# A nanobody against a phage helix-turn-helix protein

The target was a helix-turn-helix domain containing protein from an uncultured Caudovirales phage.

Target sequence: MLIKVRGVTYPSVKAAAEALEVKTDAIYSALNRGNMDTVGMGKSQPRPVDLDGVVFPSIRSASLALGFGRTYLSKVLSRESAHGLKKVREAVEVYKEKNKCTT

Starting nanobody, numbered sequentially: QVQLVESGGGLVQPRGSLRLSCAASGFTSSIYAMSWYRQAPGKEREMVSTIWMKRGTINYSDSVKGRFTISRDNAKNTVYLHMNSLKPEDTAVYYCNAVSNYGWPWGQGTQVTVSS

Predicted structure:
């Protein structure tokens, strides 16, 4: 089941819950209410991250939305991986193509 | 938020030198790496050099190794690109980029032109 939160699409409820640092119950409750806009915003407010024009609610959510594991992007940053950074930039371009609002 | 301002571009003769500066402001403690990229007309933007903040790891593209040096000022949130032995093929708009928790912002770019 695809979950869209504040313009970001997640491949599952579990993936969305992990990315937003909430329990799956919070995702289901938000779906039942019809409002996903505030899911995951009640803690130390993770600031949105803009990756080459694509906005994600956090580094973790970006990692999951781009099709990596929950910690991949943060590990690229902590390990100072030039190769990993290149792969992430390429994934952002693929993400843009899939989510492009075309002319 | 993190904001970047490049400076130091200009017109230079072959084999000349330039120093580019990139000053960061805002939540600069969240920056993991700062990079220089360049884009020549009709070409894709390419990485020139990256300096990582935690361990001080530095990367260069093969096309600039031995000619360009990236450094940072400990007292400032400023990264420098020292460009030596410049060639006409180095002509491009040079962009500064930061990798941070708040995004991967780009500067507006500074033109470097190496006359033939």
């Amino acid at each position: 089941m695809l979950i869209k939160v504040r313009g970001v699409t997640y491949p599952s409820v579990k993936a969305a819950a992990e990315a937003l640092e909430v329990k799956t119950d919070a995702i289901y409750s938000a779906l039942n209410r019809g409002n996903m806009d505030t899911v995951g915003m009640g803690k130390s407010q993770p600031r949105p991250v803009d990756l080459d024009g694509v906005v994600f609610p956090s580094i973790r959510s970006a990692s999951l939305a781009l099709g990596f594991g929950r910690t991949y992007l943060s590990k690229v940053l902590s390990r100072e991986s030039a190769h990993g950074l290149k792969k992430v930039r390429e994934a952002v371009e693929v993400y843009k193509e899939k989510n492009k609002c075309t002319t | 938020q993190v904001q970047l301002v490049e400076s130091g571009g200009g017109l230079v003769q072959p084999r000349g030198s330039l120093r580019l500066s990139c000053a960061a402001s805002g939540f600069t403690s969240s920056i993991y790496a700062m990079s220089w990229y360049r884009q020549a007309p009709g070409k894709e933007r390419e990485m020139v050099s990256t300096i990582w903040m935690k361990r001080g790891t530095i990367n260069y593209s093969d096309s600039v190794k031995g000619r360009f040096t990236i450094s940072r000022d400990n007292a400032k949130n400023t990264v420098y690109l020292h460009m030596n032995s410049l060639k006409p093929e180095d002509t491009a708009v040079y962009y500064c980029n930061a990798v941070s928790n708040y995004g991967w912002p780009w500067g507006q770019g500074t033109q470097v032109t190496v006359s033939s």

All structures and binding outcomes here are computed predictions, and none was tested at the bench.

## CDR3 and CDR2

The first mutant was N101R, in CDR3. The starting nanobody could not be placed on the target with confidence, so N101 had no contacts to assign. Predicted binding improved, and N101R became the current lead. The arginine only grazed target V49, too little to explain the gain.

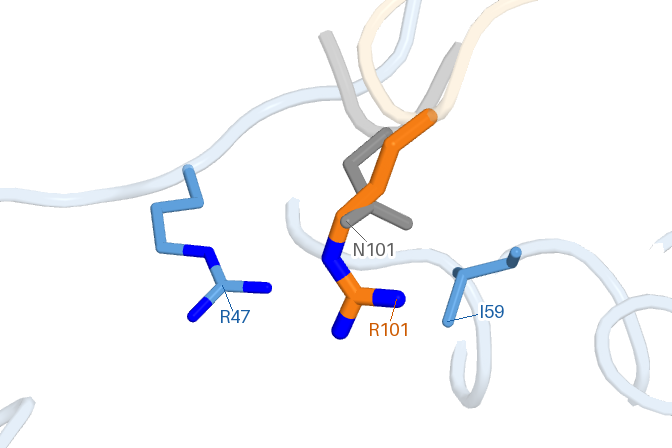
N101R near target R47 and I59, with the old side chain in gray, the new one in orange and target residues in blue. Throughout, dashed lines are the polar contacts of just the one model drawn; a bond that most other predictions lack is treated as absent in the text.

W52K replaced a CDR2 tryptophan that lay against target E80, S81, A82 and L85, where a loop runs into a helix. This mutant ranked far lower and was dropped. The complex no longer had a reliable pose, which suggests that the broad indole ring was an anchor that a slender, charged lysine could not replace.

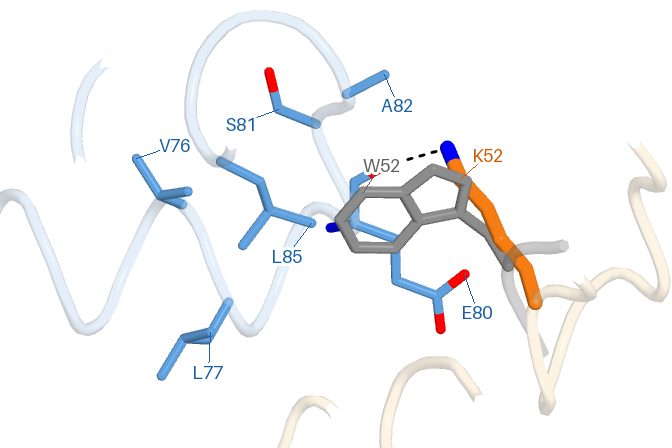
W52K with target V76, L77, E80, S81, A82 and L85.

K54N+Y102D altered both loops. In CDR2, K54 hydrogen-bonded to target E80 through its backbone; in CDR3, Y102 rested against target R47 and made a backbone-to-backbone hydrogen bond with target D50. Predicted binding was essentially unchanged, and the lead stayed. N54 kept its backbone bond, whereas D102 merely brushed D50. Meanwhile, binder W52 traded target A82 for L77, and binder T57 gained hydrogen bonds to E80. Gains around CDR2 may have offset losses in CDR3.

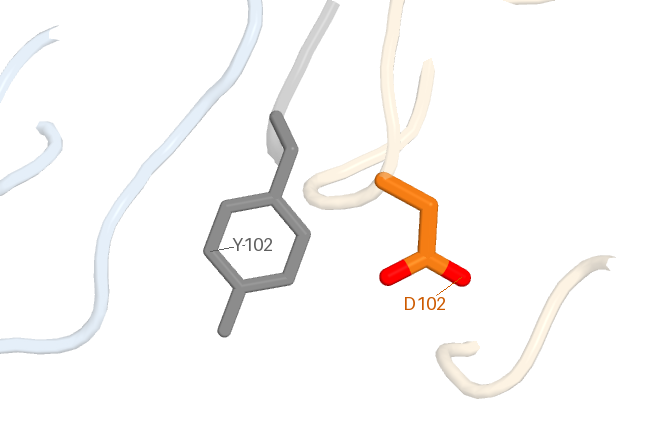
Y102D, with the old binder laid onto the new pose and no target residue close enough to be drawn.

G103Y put a large side chain on a CDR3 glycine that had only skimmed target D50. The modelled interaction got stronger, and this became the current lead. Y103 settled against D50, binder R55 formed a salt bridge with target E80, and binder Y102 and W104 picked up target V49 and L73, respectively. Besides adding surface, replacing a flexible glycine may have steadied the loop.

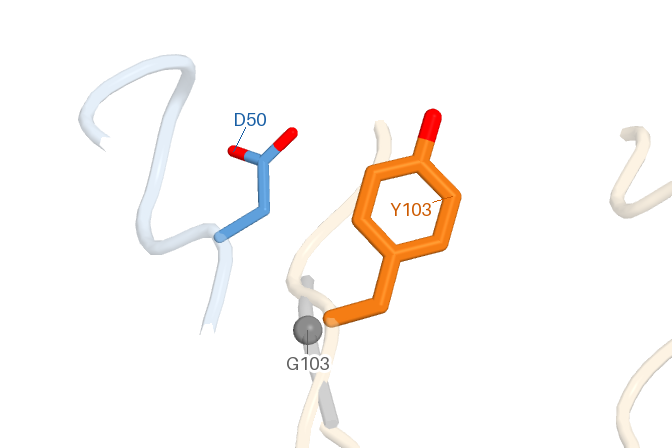
G103Y beside target D50.

## CDR1 and CDR3

S29D+S100T combined a mutation in CDR1, where S29 had no consistent target contact, with one in CDR3, where S100 lightly touched target L77. The pair was predicted to bind much more tightly and took over as the current lead. D29 formed a salt bridge with target R47, while T100 remained at the fringe of L77. Framework Y37 came to rest against target R89, although binder V99, Y102 and Y103 lost their packing with target L85, V49 and D50, respectively.

The new charge pair is an attractive explanation, but a branched threonine could also have shaped CDR3, and neither mutation was tried alone.

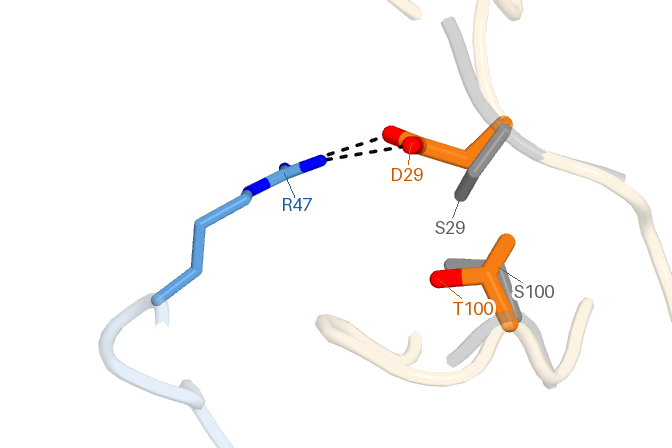
S29D+S100T with target R47.

## CDR3 and the target's strand and helix

W104Y trimmed a CDR3 tryptophan that sat against L51 on a target strand and V88, R89 and V92 on a target helix. The mutation was predicted to be harmless, with no real gain, and was not kept. Tyrosine held L51 and R89 but lost both valines. Binder V99 and Y103 regained their packing, and binder R101 hydrogen-bonded to target S74. A smaller aromatic ring apparently sufficed, perhaps helped by these adjustments.

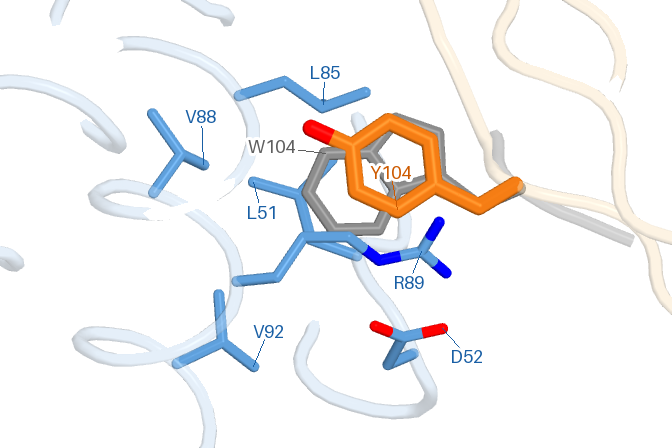
W104Y among target L51, D52, L85, V88, R89 and V92.

Y102S removed the ring that lay along target R47, at the position whose backbone paired with target D50. Predicted binding was sharply reduced. Serine preserved the backbone bond but lost R47, so the side-chain contact seems to have mattered in this lead. An aromatic face is a good partner for arginine's flat, charged tip and its aliphatic stem.

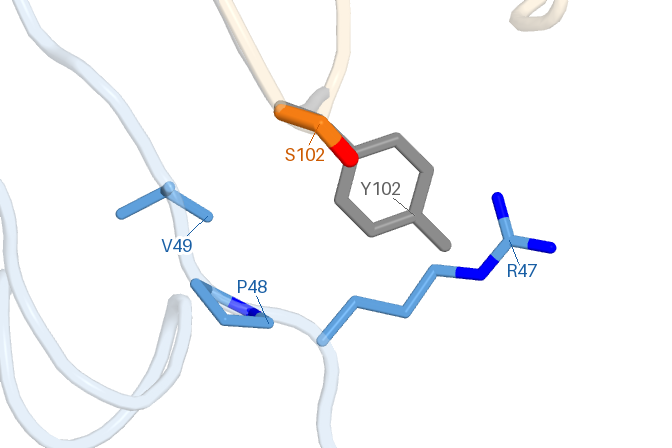
Y102S next to target R47, P48 and V49.

N97R lengthened a CDR3 residue that hydrogen-bonded to target R89. It ranked lower than the current lead. R97 reached a salt bridge with target D52, but brought its positive charge close to R89, and framework W106 lost its own hydrogen bond to D52. New packing of binder K54 and Y102 against target E80 and V49 did not make up the difference. A neutral amide probably fits better between these opposite charges.

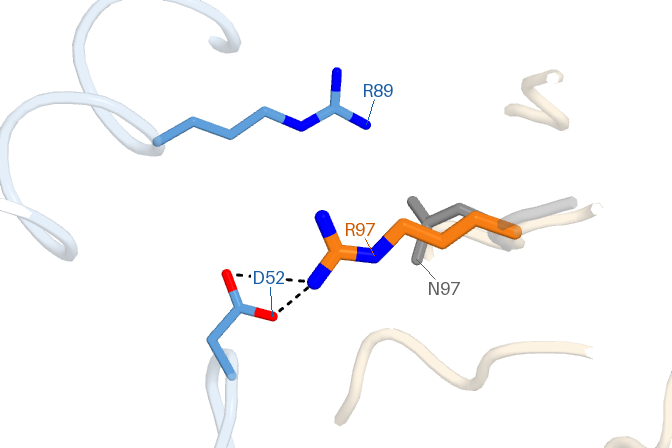
N97R with target D52 and R89.

Y102R exchanged the tyrosine lying against target R47 for another arginine. The modelled interaction got weaker. R102 kept the backbone bond to target D50 and made contact with both R47 and V49, but two positive charges now sat together, and the salt bridge from binder D29 to R47 disappeared. Repulsion plausibly added to the cost of losing the ring.

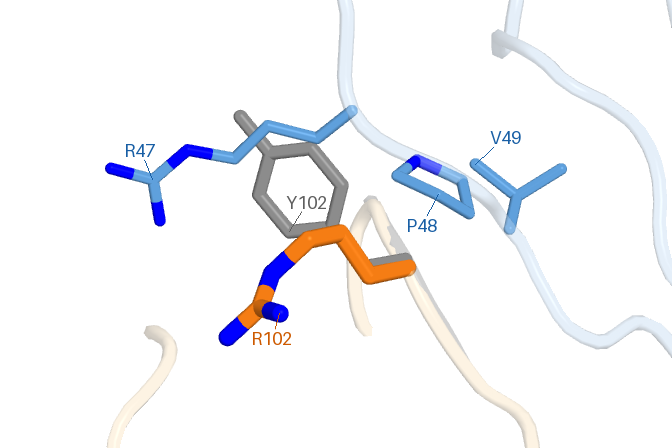
Y102R alongside target R47, P48 and V49.

## The contacts with target L77 and R47

Y32T+Y102Q replaced two tyrosines: Y32 of CDR1, which leaned on target L77, and Y102, with its contacts to target R47 and D50. Together the mutations were predicted to be harmful. Both new residues retained their partners, and binder K54 gained packing against target E80, so no missing contact accounts for the decline. Smaller polar side chains may have covered the same surfaces less well, though the cost cannot be assigned to either mutation.

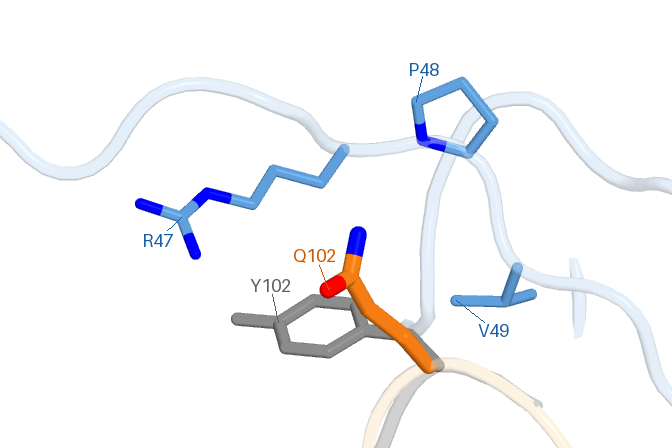
The Y102Q mutation of Y32T+Y102Q, with target R47, P48 and V49.

Y102E put a negative charge in place of the ring next to target R47. This mutant was predicted to bind far more weakly. Yet E102 lay against R47, formed a salt bridge with it and kept the backbone bond to target D50, so the contacts alone do not explain the result. R47 already had an acidic partner in binder D29, and a second may have offered little in exchange for the ring. Aspartate had been tolerated here, but alongside K54N and in an earlier lead without D29.

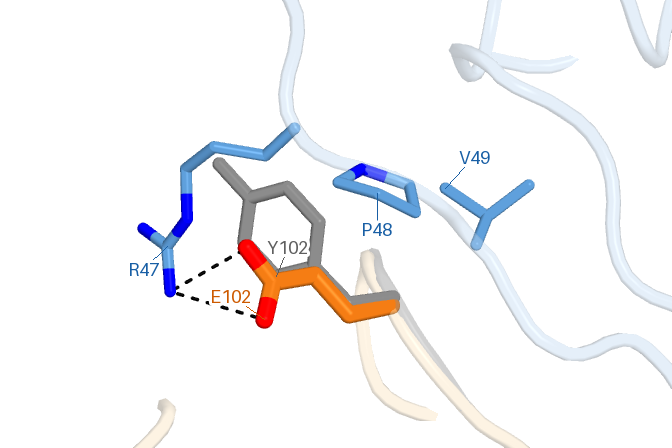
Y102E with target R47, P48 and V49.

## The target surface from L77 to E80

K54R was a conservative change at the CDR2 position whose backbone bonded to target E80. Predicted binding stayed about level, and the lead was retained. Arginine kept that bond and added one to the backbone of target S78, without evident benefit. Asparagine had preserved the E80 bond too, consistent with a position that works mainly through its main chain.

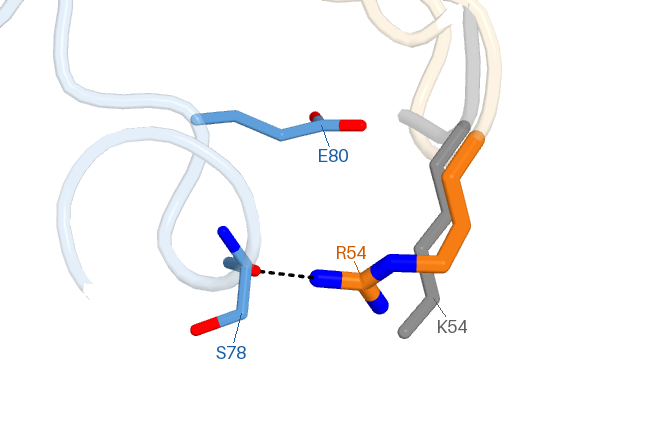
K54R near target S78 and E80.

R101D reversed the charge of a CDR3 residue that, in the current lead, stretched across target I59 and L77. The modelled interaction became much weaker. D101 made only glancing contact with target V49, I59 and L77, and the bridge from binder D29 to target R47 was lost, although binder V99, Y102 and Y103 recovered some packing. Arginine's long aliphatic stem probably covers this hydrophobic patch in a way that neither aspartate nor the original asparagine can.

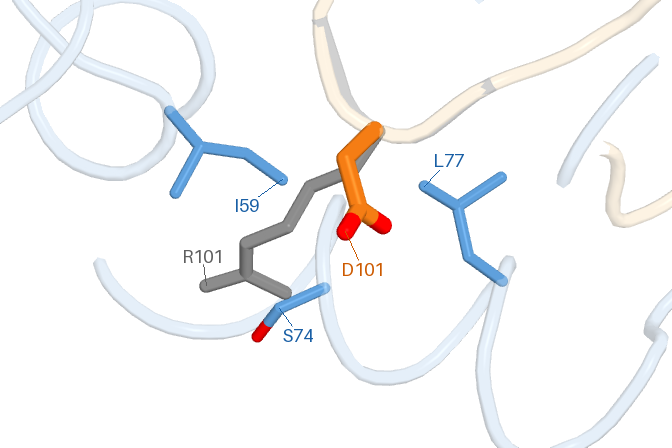
R101D with target I59, S74 and L77.

Y32P swapped the CDR1 tyrosine resting on target L77 for proline. Predicted binding was reduced. Proline just brushed target L77 and E80, while binder K54 and V99 gained contact with target E80 and L85. The likely cost was poorer coverage of the leucine, as may also have happened with threonine, and proline could have constrained the loop as well.

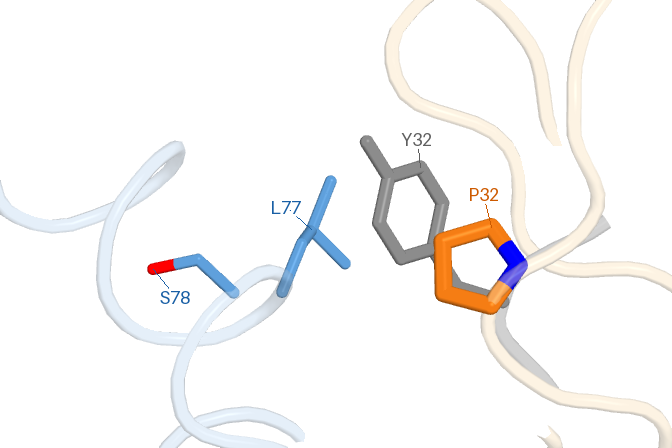
Y32P beside target L77 and S78.

## CDR2 and CDR3 near target E80 and D50

M53K+Y103G changed two residues with only marginal contacts in the current lead: M53 in CDR2, near target E80, and Y103, near target R47 and D50. The double mutant ranked lower. K53 made no salt bridge with E80, and G103 skimmed target V49, D50 and L51. Binder V99 and W104 gained contact with target L85 and D52, but binder D29 lost its bridge to R47. The decline agrees with the earlier advantage of tyrosine over glycine at 103, though M53K may have contributed.

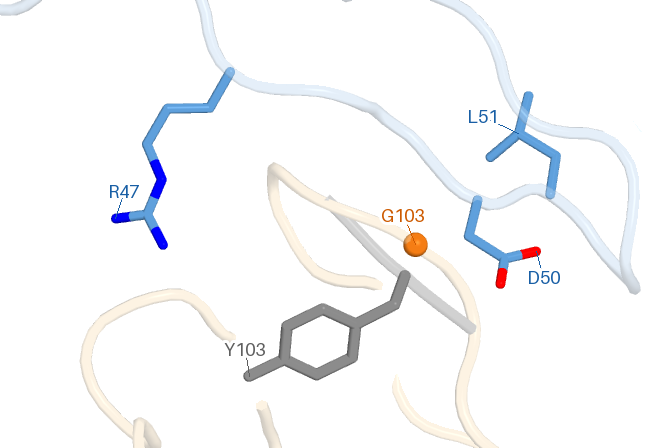
The Y103G mutation of M53K+Y103G, with target R47, D50 and L51.

R55D reversed the charge of a well-connected CDR2 residue. R55 lay against target E80, formed a salt bridge with it, bonded to it through the binder backbone, and hydrogen-bonded to the backbone of target R79. The mutation was predicted to be harmful. Of these contacts, D55 retained only the backbone bond to E80, and now faced that glutamate with a like charge. Turning attraction into repulsion probably outweighed the packing regained by binder V99 and Y102.

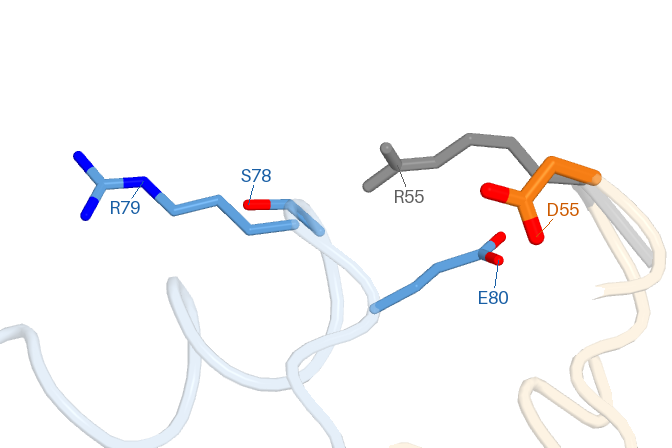
R55D with target S78, R79 and E80.

## The interface as a whole

The best design was S29D+S100T+N101R+G103Y. It ranked far higher than the starting nanobody and had a confidently predicted interface.

Its sequence: QVQLVESGGGLVQPRGSLRLSCAASGFTDSIYAMSWYRQAPGKEREMVSTIWMKRGTINYSDSVKGRFTISRDNAKNTVYLHMNSLKPEDTAVYYCNAVTRYYWPWGQGTQVTVSS

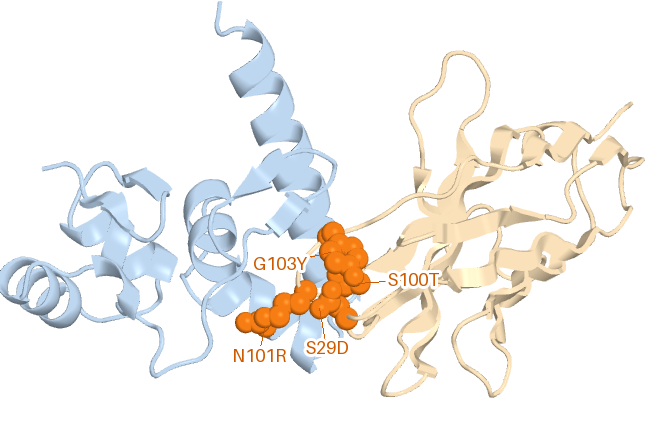
The whole final complex, with the target in pale blue, the binder in pale orange and the side chains that differ from the start as orange spheres.

The predictions favor broad or long side chains over this target's hydrophobic surfaces. On the binder, that means tryptophan at 52 against target E80, S81 and L85, tyrosine at 32 against target L77, and arginine at 101 across target I59 and L77. Position 104 accepted either tryptophan or tyrosine against target L51 and R89. At 103, tyrosine was preferred to glycine, despite its light contact in the final model.

Around target R47, the favored arrangement is an aromatic ring at binder 102, whose backbone pairs with target D50, and an aspartate at binder 29, whose benefit was never separated from that of T100. Target E80 suits a positive partner at binder 55, while the side chain at 54 appears less important. Target R89 is met by the neutral binder residues N97 and Y37, and target D52 by binder W106.

The predictions argue against short acidic residues at binder 101 or 55, lysine at 52, proline at 32, and giving up the ring at 102 in this design. They also disfavor placing a positive charge beside target R47 or R89. A new salt bridge was not enough in itself: both R97 and E102 made one, and both reduced predicted binding.